An antibody Fv against ribosomal protein L30e

The chemical problem at this site is that its hydrophobic side chains and polar backbone lie among many charged residues. Arginines, lysines and acids crowd a surface made of helices, short strands and loops, and a binder must repay the cost of stripping water from any that it covers. The target is the 50S ribosomal protein L30e from Candidatus Thermoplasmatota, possibly only one domain of it. All structures and binding outcomes here are predicted by computation, and none is an experimental measurement.

Target sequence: MEEQELLRELRRAAESGRITIGLRTTRKALKRGELRLIIAASNCPDEELISKEEIEGVKVIRVSRRNTDLGAFIGKPFPVSVVGIVDPGNSKILQVAGVS

Starting Fv: VH: EVQLVESGAEVKKPGASVKVSCKASGYTGIELPFHWVRQAPGQRLEWMGWISSINGLIKYSQKFQDRVTITRDTSASTAYMELSSLRSEDTAIYYCARQVASRGPGYYTGKEGRMEYWGQGTLVTVSS VL: QSALTQPASVSGSPGQSITISCTGTSSNIGYDDDVSWFQQHPGKAPKLMLYDVSKRASGVSSRFSGSKSGNTASLTISGLQAEDEADYYCSSEDEDARNVFGGGTKLTVL

In silico complex, binder last:
């Protein structure tokens, strides 16, 4: 899986789909069974998200981008430590991430 | 138009099991969990559990977890609730309910979870 | 034990405002803003009126409003009308994503 392609598809998901941003909202959606994928910044403060490849049946991908870069990449003027995918929209993010 | 259609009324003996179905139609948004809620005659609503349409995660009420099994058939947009070891106090109307989030660009805030769509209810009568 | 506490009944006259309380714990109502209110007329399925404490469901009159302070949520109905006579239930999602309903409140319009 190529990280640059994943991040490109994340931008498409942010533009055409439905995503969570931030740790609190993403963790809440995880508990509710509403997530298909989690993407964590390299400096995400959540120990479970930086150490595991899967949580409660949801794949976790840690990217090399810091939270400031991840935020800017999805068009936010603030740092974003974690993003969750609820609806991929027109993106291929689930395919690129290897989520069936 | 969103509709939830449940299976028909059932009469059961104590010790039997019942399986109620809930078929969803008319959805144009993100399909979120199916909830099961029951109401005995003259009594309050009791939440029994939900199943995710997205990843199959299930949460059960602690009261029912030993006797209830919730399943789904995503190809048919249908959820099922099976209650085993029936007792007379299980006589109730069993509702399915579902929440939906609109499709399209946006951020999921966790503030869109709602049980807006309800089935018509399935009466299960347990008598000896 | 897990039921949210509501008054058993509330009454009001047409045109008045009434408030129904719903008290839970820090693990449900006090945890987050996952509080909903349902109206139920006899023989009918519940109807969602409010969600996320104060957001009105589609088609619900602005006469219905909601609020929360600490572990207590409130439903206020202003300009009370005869068709408002029904049972009202609150619900909350707890910190483990389980749901709990209140015991219900019978609203009588006199």

Binder residues carry the prefix H: for the heavy chain or L: for the light chain, and target residues have no prefix. Numbering runs sequentially along each chain and follows no antibody scheme. Each mutant is built on the running best, initially the starting Fv, and compared with it.

(1) H:Y108S, in CDR-H3, is predicted to diminish binding. The tyrosine lies against Arg18, Thr20, Ala29, Glu34 and Val86, hydrogen bonds to Arg32 and Glu34, and pairs its backbone with that of Ile19. Serine retains only the backbone pairing and the Arg18 contact. It offers a hydroxyl too, but probably lacks the reach and surface to bridge the target's strands and helix. The swap is dropped.

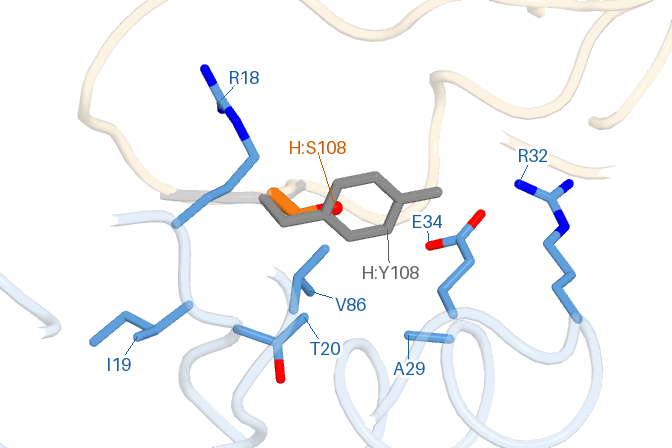
H:Y108S near Arg18, Ile19, Thr20, Ala29, Arg32, Glu34 and Val86, with the old side chain gray, the new one orange and target residues blue. Only one of the repeated predictions is pictured each time, with dashes for its possible hydrogen bonds; the discussion ignores those that don't recur across predictions.

(2) With L:E93L, in CDR-L3, the mutant ranks worse. The glutamate both rests against Arg32 and forms a salt bridge with it, whereas leucine supplies only the nonpolar contact. H:Pro105 also leaves Glu15, and H:Tyr108 leaves Ala29. Covering the arginine without offsetting its charge seems a poor exchange, and the glutamate stays.

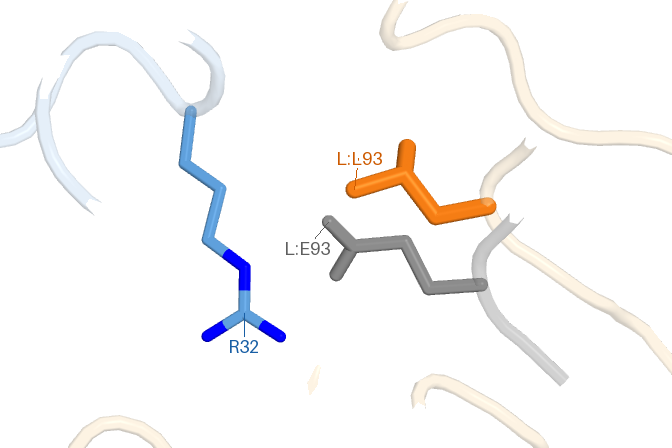
L:E93L beside Arg32.

(3) L:D32L, in CDR-L1, is predicted to diminish binding sharply. The aspartate forms salt bridges with Arg24 and Lys28, while leucine merely lies against Lys28. Around Gly33, H:Asn55 and H:Leu57 lose contact and H:Trp50 gains it. This basic patch appears to need a charged partner, and the heavy-chain changes suggest that the effect spreads across the interface. The running best is unchanged.

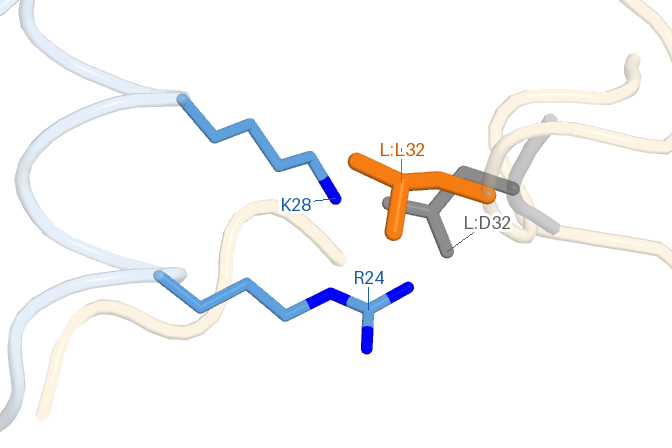
L:D32L with Arg24 and Lys28.

(4) H:G110P, in CDR-H3, leaves predicted binding about the same. Proline preserves the glycine's backbone hydrogen bond to Arg32 and adds contact with Lys28, Ala29 and Arg32. H:Trp50 gains Gly33, but H:Leu57 loses it, H:Pro105 loses Glu15 and H:Tyr108 loses Ala29. These gains and losses may cancel. The swap is not carried forward.

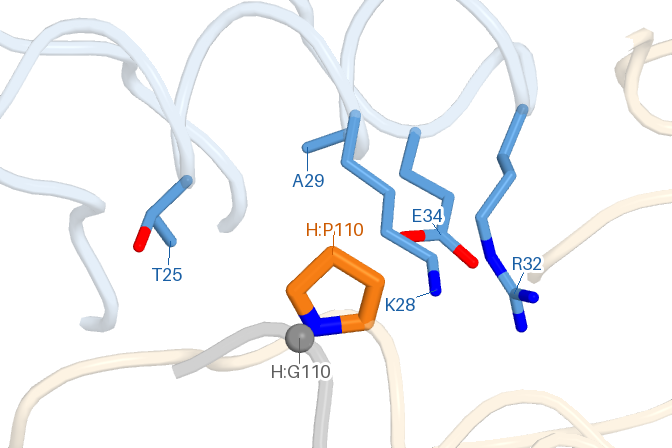
H:G110P among Thr25, Lys28, Ala29, Arg32 and Glu34.

(5) H:Y107L, in CDR-H3, is predicted to boost binding. The tyrosine contacts Ile19, Ile21 and Lys76, and the leucine contacts only Ile21. Elsewhere, H:Pro105 parts from Glu15 and H:Tyr108 from Ala29. A compact aliphatic side chain may suit the isoleucine surface better than a phenol ring does, but the contacts alone do not explain the gain. This mutant becomes the running best.

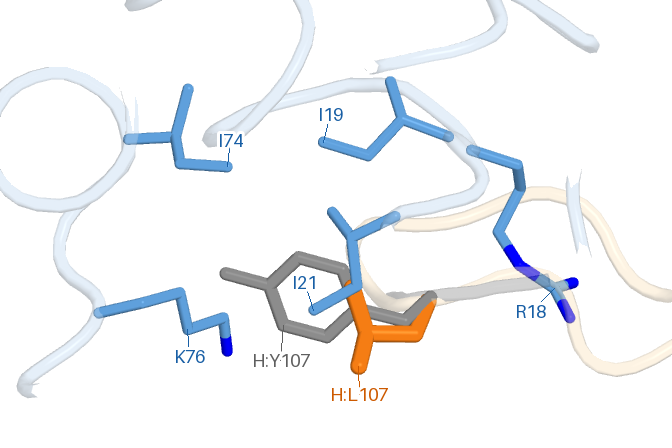
H:Y107L near Arg18, Ile19, Ile21, Ile74 and Lys76.

(6) The mutant combining H:L32R in CDR-H1, H:P105Q in CDR-H3 and L:E95D in CDR-L3 ranks far worse. The arginine turns a nonpolar contact with Glu34 into a salt bridge. The glutamine gives up the proline's contact, by now with Ser16, and only grazes Arg18, while the aspartate keeps the backbone hydrogen bond to Lys31. H:Tyr108 regains Ala29, but H:Asn55 and H:Leu57 leave Gly33, and H:Asn55 loses a hydrogen bond to the Leu35 backbone. Loosening of CDR-H2 may outweigh the new ion pair, though no single swap can be blamed. All are discarded.

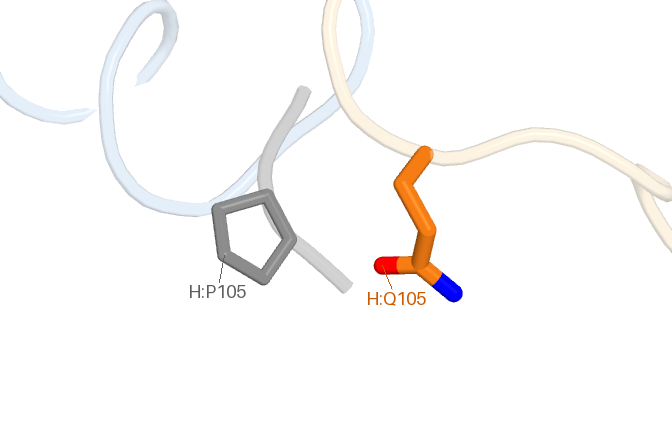
H:P105Q, with the old binder laid onto the new pose and no target residue close enough to be drawn.

(7) H:Y108S, now alongside H:Leu107, is predicted to diminish binding greatly. Contacts with Arg18, Thr20, Glu34 and Val86 disappear along with the hydrogen bond to Glu34, leaving only the backbone pairing with Ile19. H:Leu107 picks up Ile19, but H:Ser102 loses its backbone hydrogen bond to Arg18. The penalty exceeds that in mutant 1, perhaps because the loop leans more on this ring once its neighbor is smaller. The tyrosine is retained.

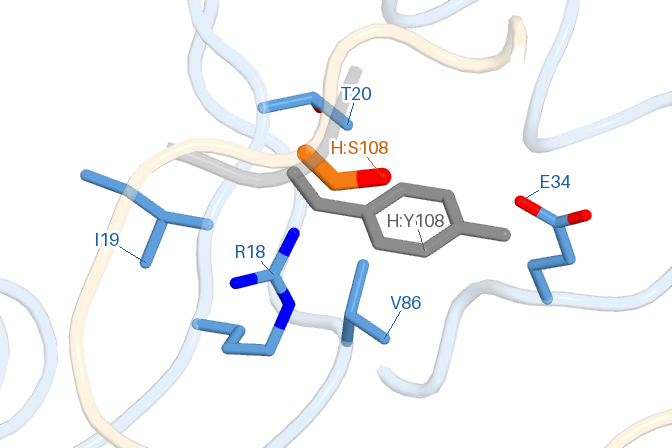
H:Y108S with Arg18, Ile19, Thr20, Glu34 and Val86.

(8) H:G113A, in CDR-H3, ranks about level with the running best. Neither glycine nor alanine makes a lasting contact with the target, and the loop seems to accommodate the added methyl group. The swap is not adopted here.

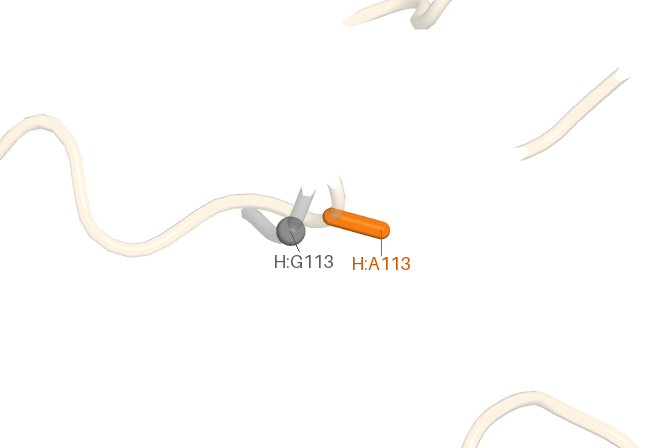
H:G113A, with no target residue near enough to be drawn.

(9) Predicted binding diminishes with L:D34A, in CDR-L1. The aspartate forms salt bridges with Lys28 and Arg32, whereas alanine scarcely reaches Arg32. H:Asn55 also loses its hydrogen bond to the Leu35 backbone. The likely cost is the removal of a partner for these basic residues with nothing put in its place. The running best stands.

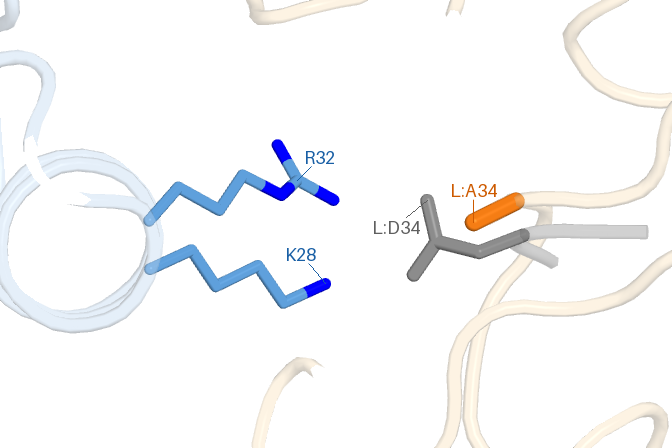
L:D34A beside Lys28 and Arg32.

(10) Together, H:A101L and H:G113A in CDR-H3 and L:D34Y in CDR-L1 are predicted to boost binding. Neither heavy-chain position holds a steady target contact before or after. The tyrosine gives up the aspartate's salt bridges, but lies against Arg32 and hydrogen bonds to it. H:Gly104 gains a backbone hydrogen bond to Arg18, while H:Ile30 loses Val86, H:Glu112 loses its salt bridge to Arg18, and L:Asp32 loses the one to Arg24. Read with mutant 9, this suggests that L:34 needs to engage Arg32 but need not be charged. H:G113A was neutral alone, yet the gain cannot be assigned to any one swap. All three enter the running best.

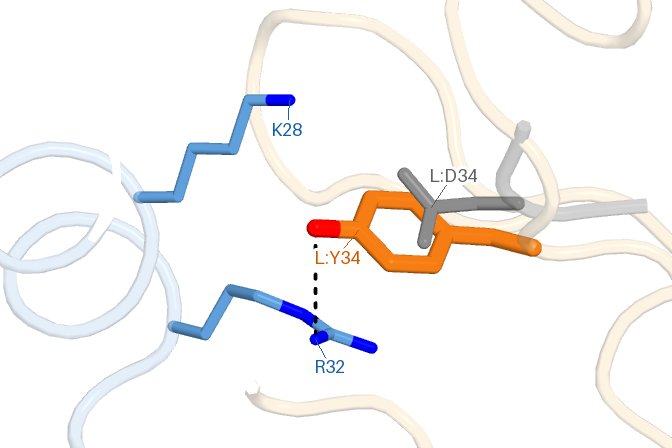
L:D34Y with Lys28 and Arg32.

(11) H:G110E, in CDR-H3, ranks far worse. The glutamate makes a salt bridge with Lys28, but the backbone hydrogen bond to Arg32 is gone. H:Leu32 gains contact with Glu34, while H:Ile30 leaves Arg18 and both H:Asn55 and H:Leu57 leave Gly33. Proline kept that backbone bond and was tolerated, so the loop's placement here probably matters more than an added ion pair. Glycine remains.

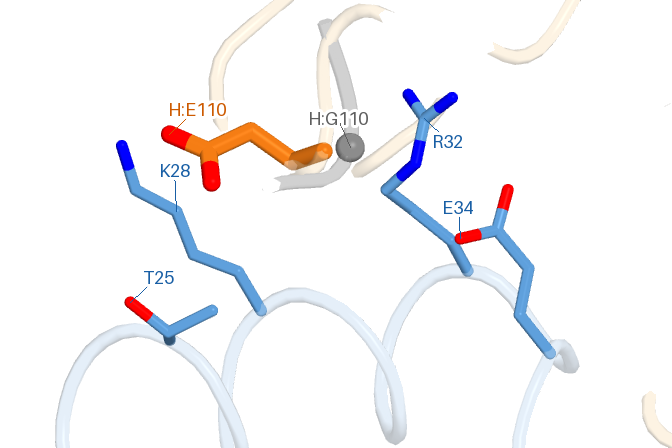
H:G110E among Thr25, Lys28, Arg32 and Glu34.

(12) A boost in predicted binding follows H:P33A, in CDR-H1. The proline only brushes Arg32 and the alanine has no steady contact, so the effect is probably indirect. H:Asn55 gains a hydrogen bond to the Gly33 backbone, H:Leu101 settles against Arg18, and H:Glu112 recovers its salt bridge with Arg18. H:Arg114 loses a salt bridge with Glu34 but also escapes the nearby like charge of Arg32. Removing the proline's constraint may let the neighboring loops seat better. This mutant is the new running best.

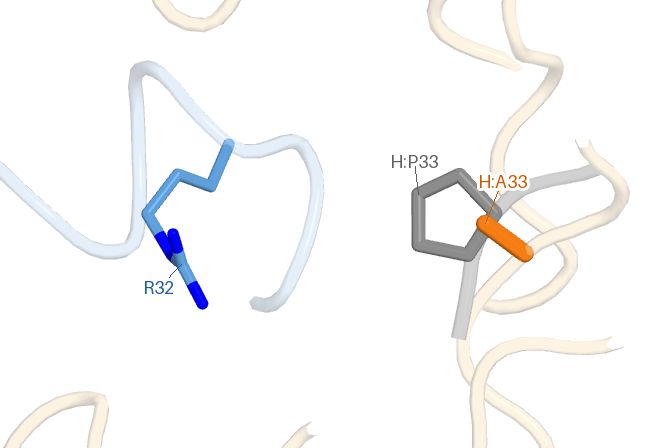
H:P33A near Arg32.

(13) The CDR-H3 swaps H:S102I, H:P105F and H:G106L are jointly predicted to diminish binding. Isoleucine keeps the serine's backbone hydrogen bond to Arg18. Phenylalanine loses the proline's contact with Ser16 and only skims Glu15 and Arg18. Leucine exchanges the glycine's backbone pairing with Gly17 and Ile19 for a backbone hydrogen bond to Arg18. The H:Gly110 bond to Arg32 and the H:Glu112 salt bridge to Arg18 also disappear. Added bulk may push the loop off the target's strand, although the swaps are not separated. None is kept.

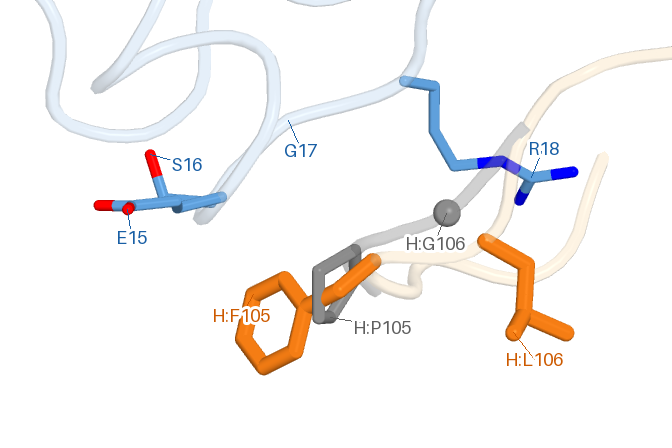
H:G106L and H:P105F near Glu15, Ser16, Gly17 and Arg18.

(14) H:G104A, in CDR-H3, makes no appreciable difference to the ranking. Both residues sit at the fringe of Gly17 and Arg18, where a methyl group appears neither to clash nor to add useful contact. The running best keeps its glycine.

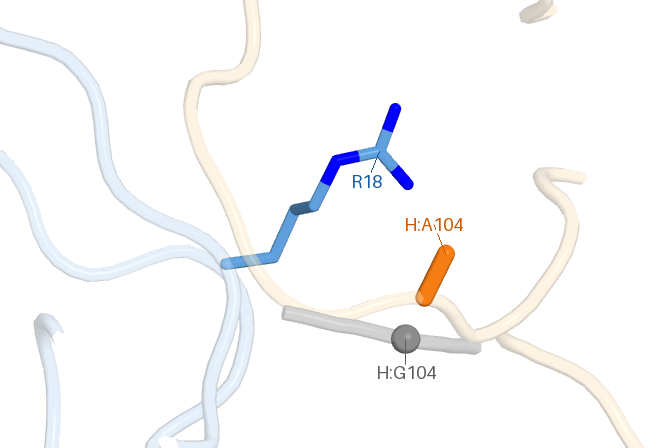
H:G104A beside Arg18.

(15) With H:P105M, in CDR-H3, predicted binding is essentially unchanged. Methionine rests against Ser16 as proline does, which suggests that the proline ring is not required here. The swap is not taken up.

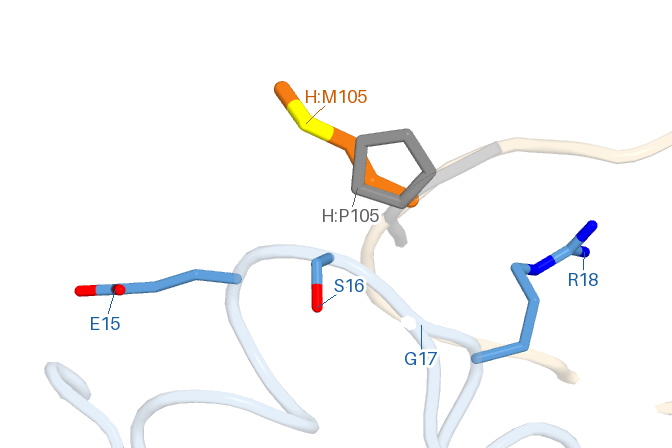
H:P105M near Glu15, Ser16, Gly17 and Arg18.

The best design overall is mutant 12, which carries H:P33A, H:A101L, H:Y107L, H:G113A and L:D34Y. It ranks far better than the starting Fv, and its interface is predicted with confidence.

Final Fv: VH: EVQLVESGAEVKKPGASVKVSCKASGYTGIELAFHWVRQAPGQRLEWMGWISSINGLIKYSQKFQDRVTITRDTSASTAYMELSSLRSEDTAIYYCARQVLSRGPGLYTGKEARMEYWGQGTLVTVSS VL: QSALTQPASVSGSPGQSITISCTGTSSNIGYDDYVSWFQQHPGKAPKLMLYDVSKRASGVSSRFSGSKSGNTASLTISGLQAEDEADYYCSSEDEDARNVFGGGTKLTVL

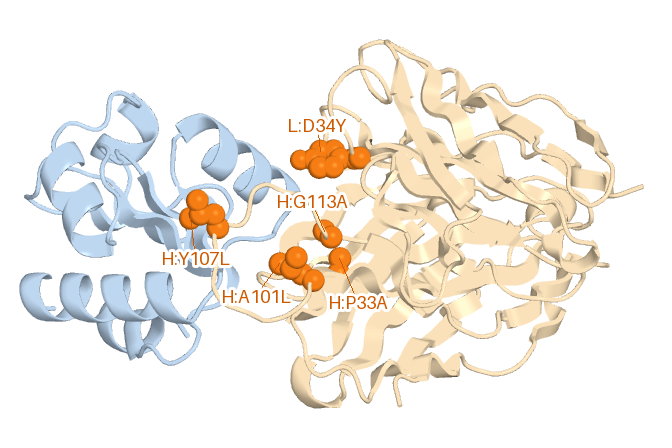
The whole final complex, with the target pale blue, the binder pale orange and the side chains that differ from the start shown as orange spheres.

The predictions favor a CDR-H3 that pairs its backbone with Gly17 and Ile19 through H:Gly106 and H:Tyr108. They favor tyrosine at H:108, spanning Thr20, Glu34 and Val86, and leucine over tyrosine at H:107, against Ile19 and Ile21. H:110 needs to preserve its backbone bond to Arg32, as glycine and proline do. On the basic helix, the models prefer acids at L:32, facing Lys28, and L:93, facing Arg32, together with a residue at L:34 that engages Arg32, such as aspartate or tyrosine. Alanine is preferred to proline at H:33, while H:104, H:105 and H:113 tolerate the single swaps tried.

The predictions disfavor shrinking H:Tyr108 to serine, replacing the light-chain acids at L:32, L:34 or L:93 with aliphatic residues, and loading the CDR-H3 tip with several bulky groups at once. They also argue against disturbing the hold of H:Asn55 and H:Leu57 on Gly33, which slips in several of the worst-ranked mutants, including those that gain a salt bridge.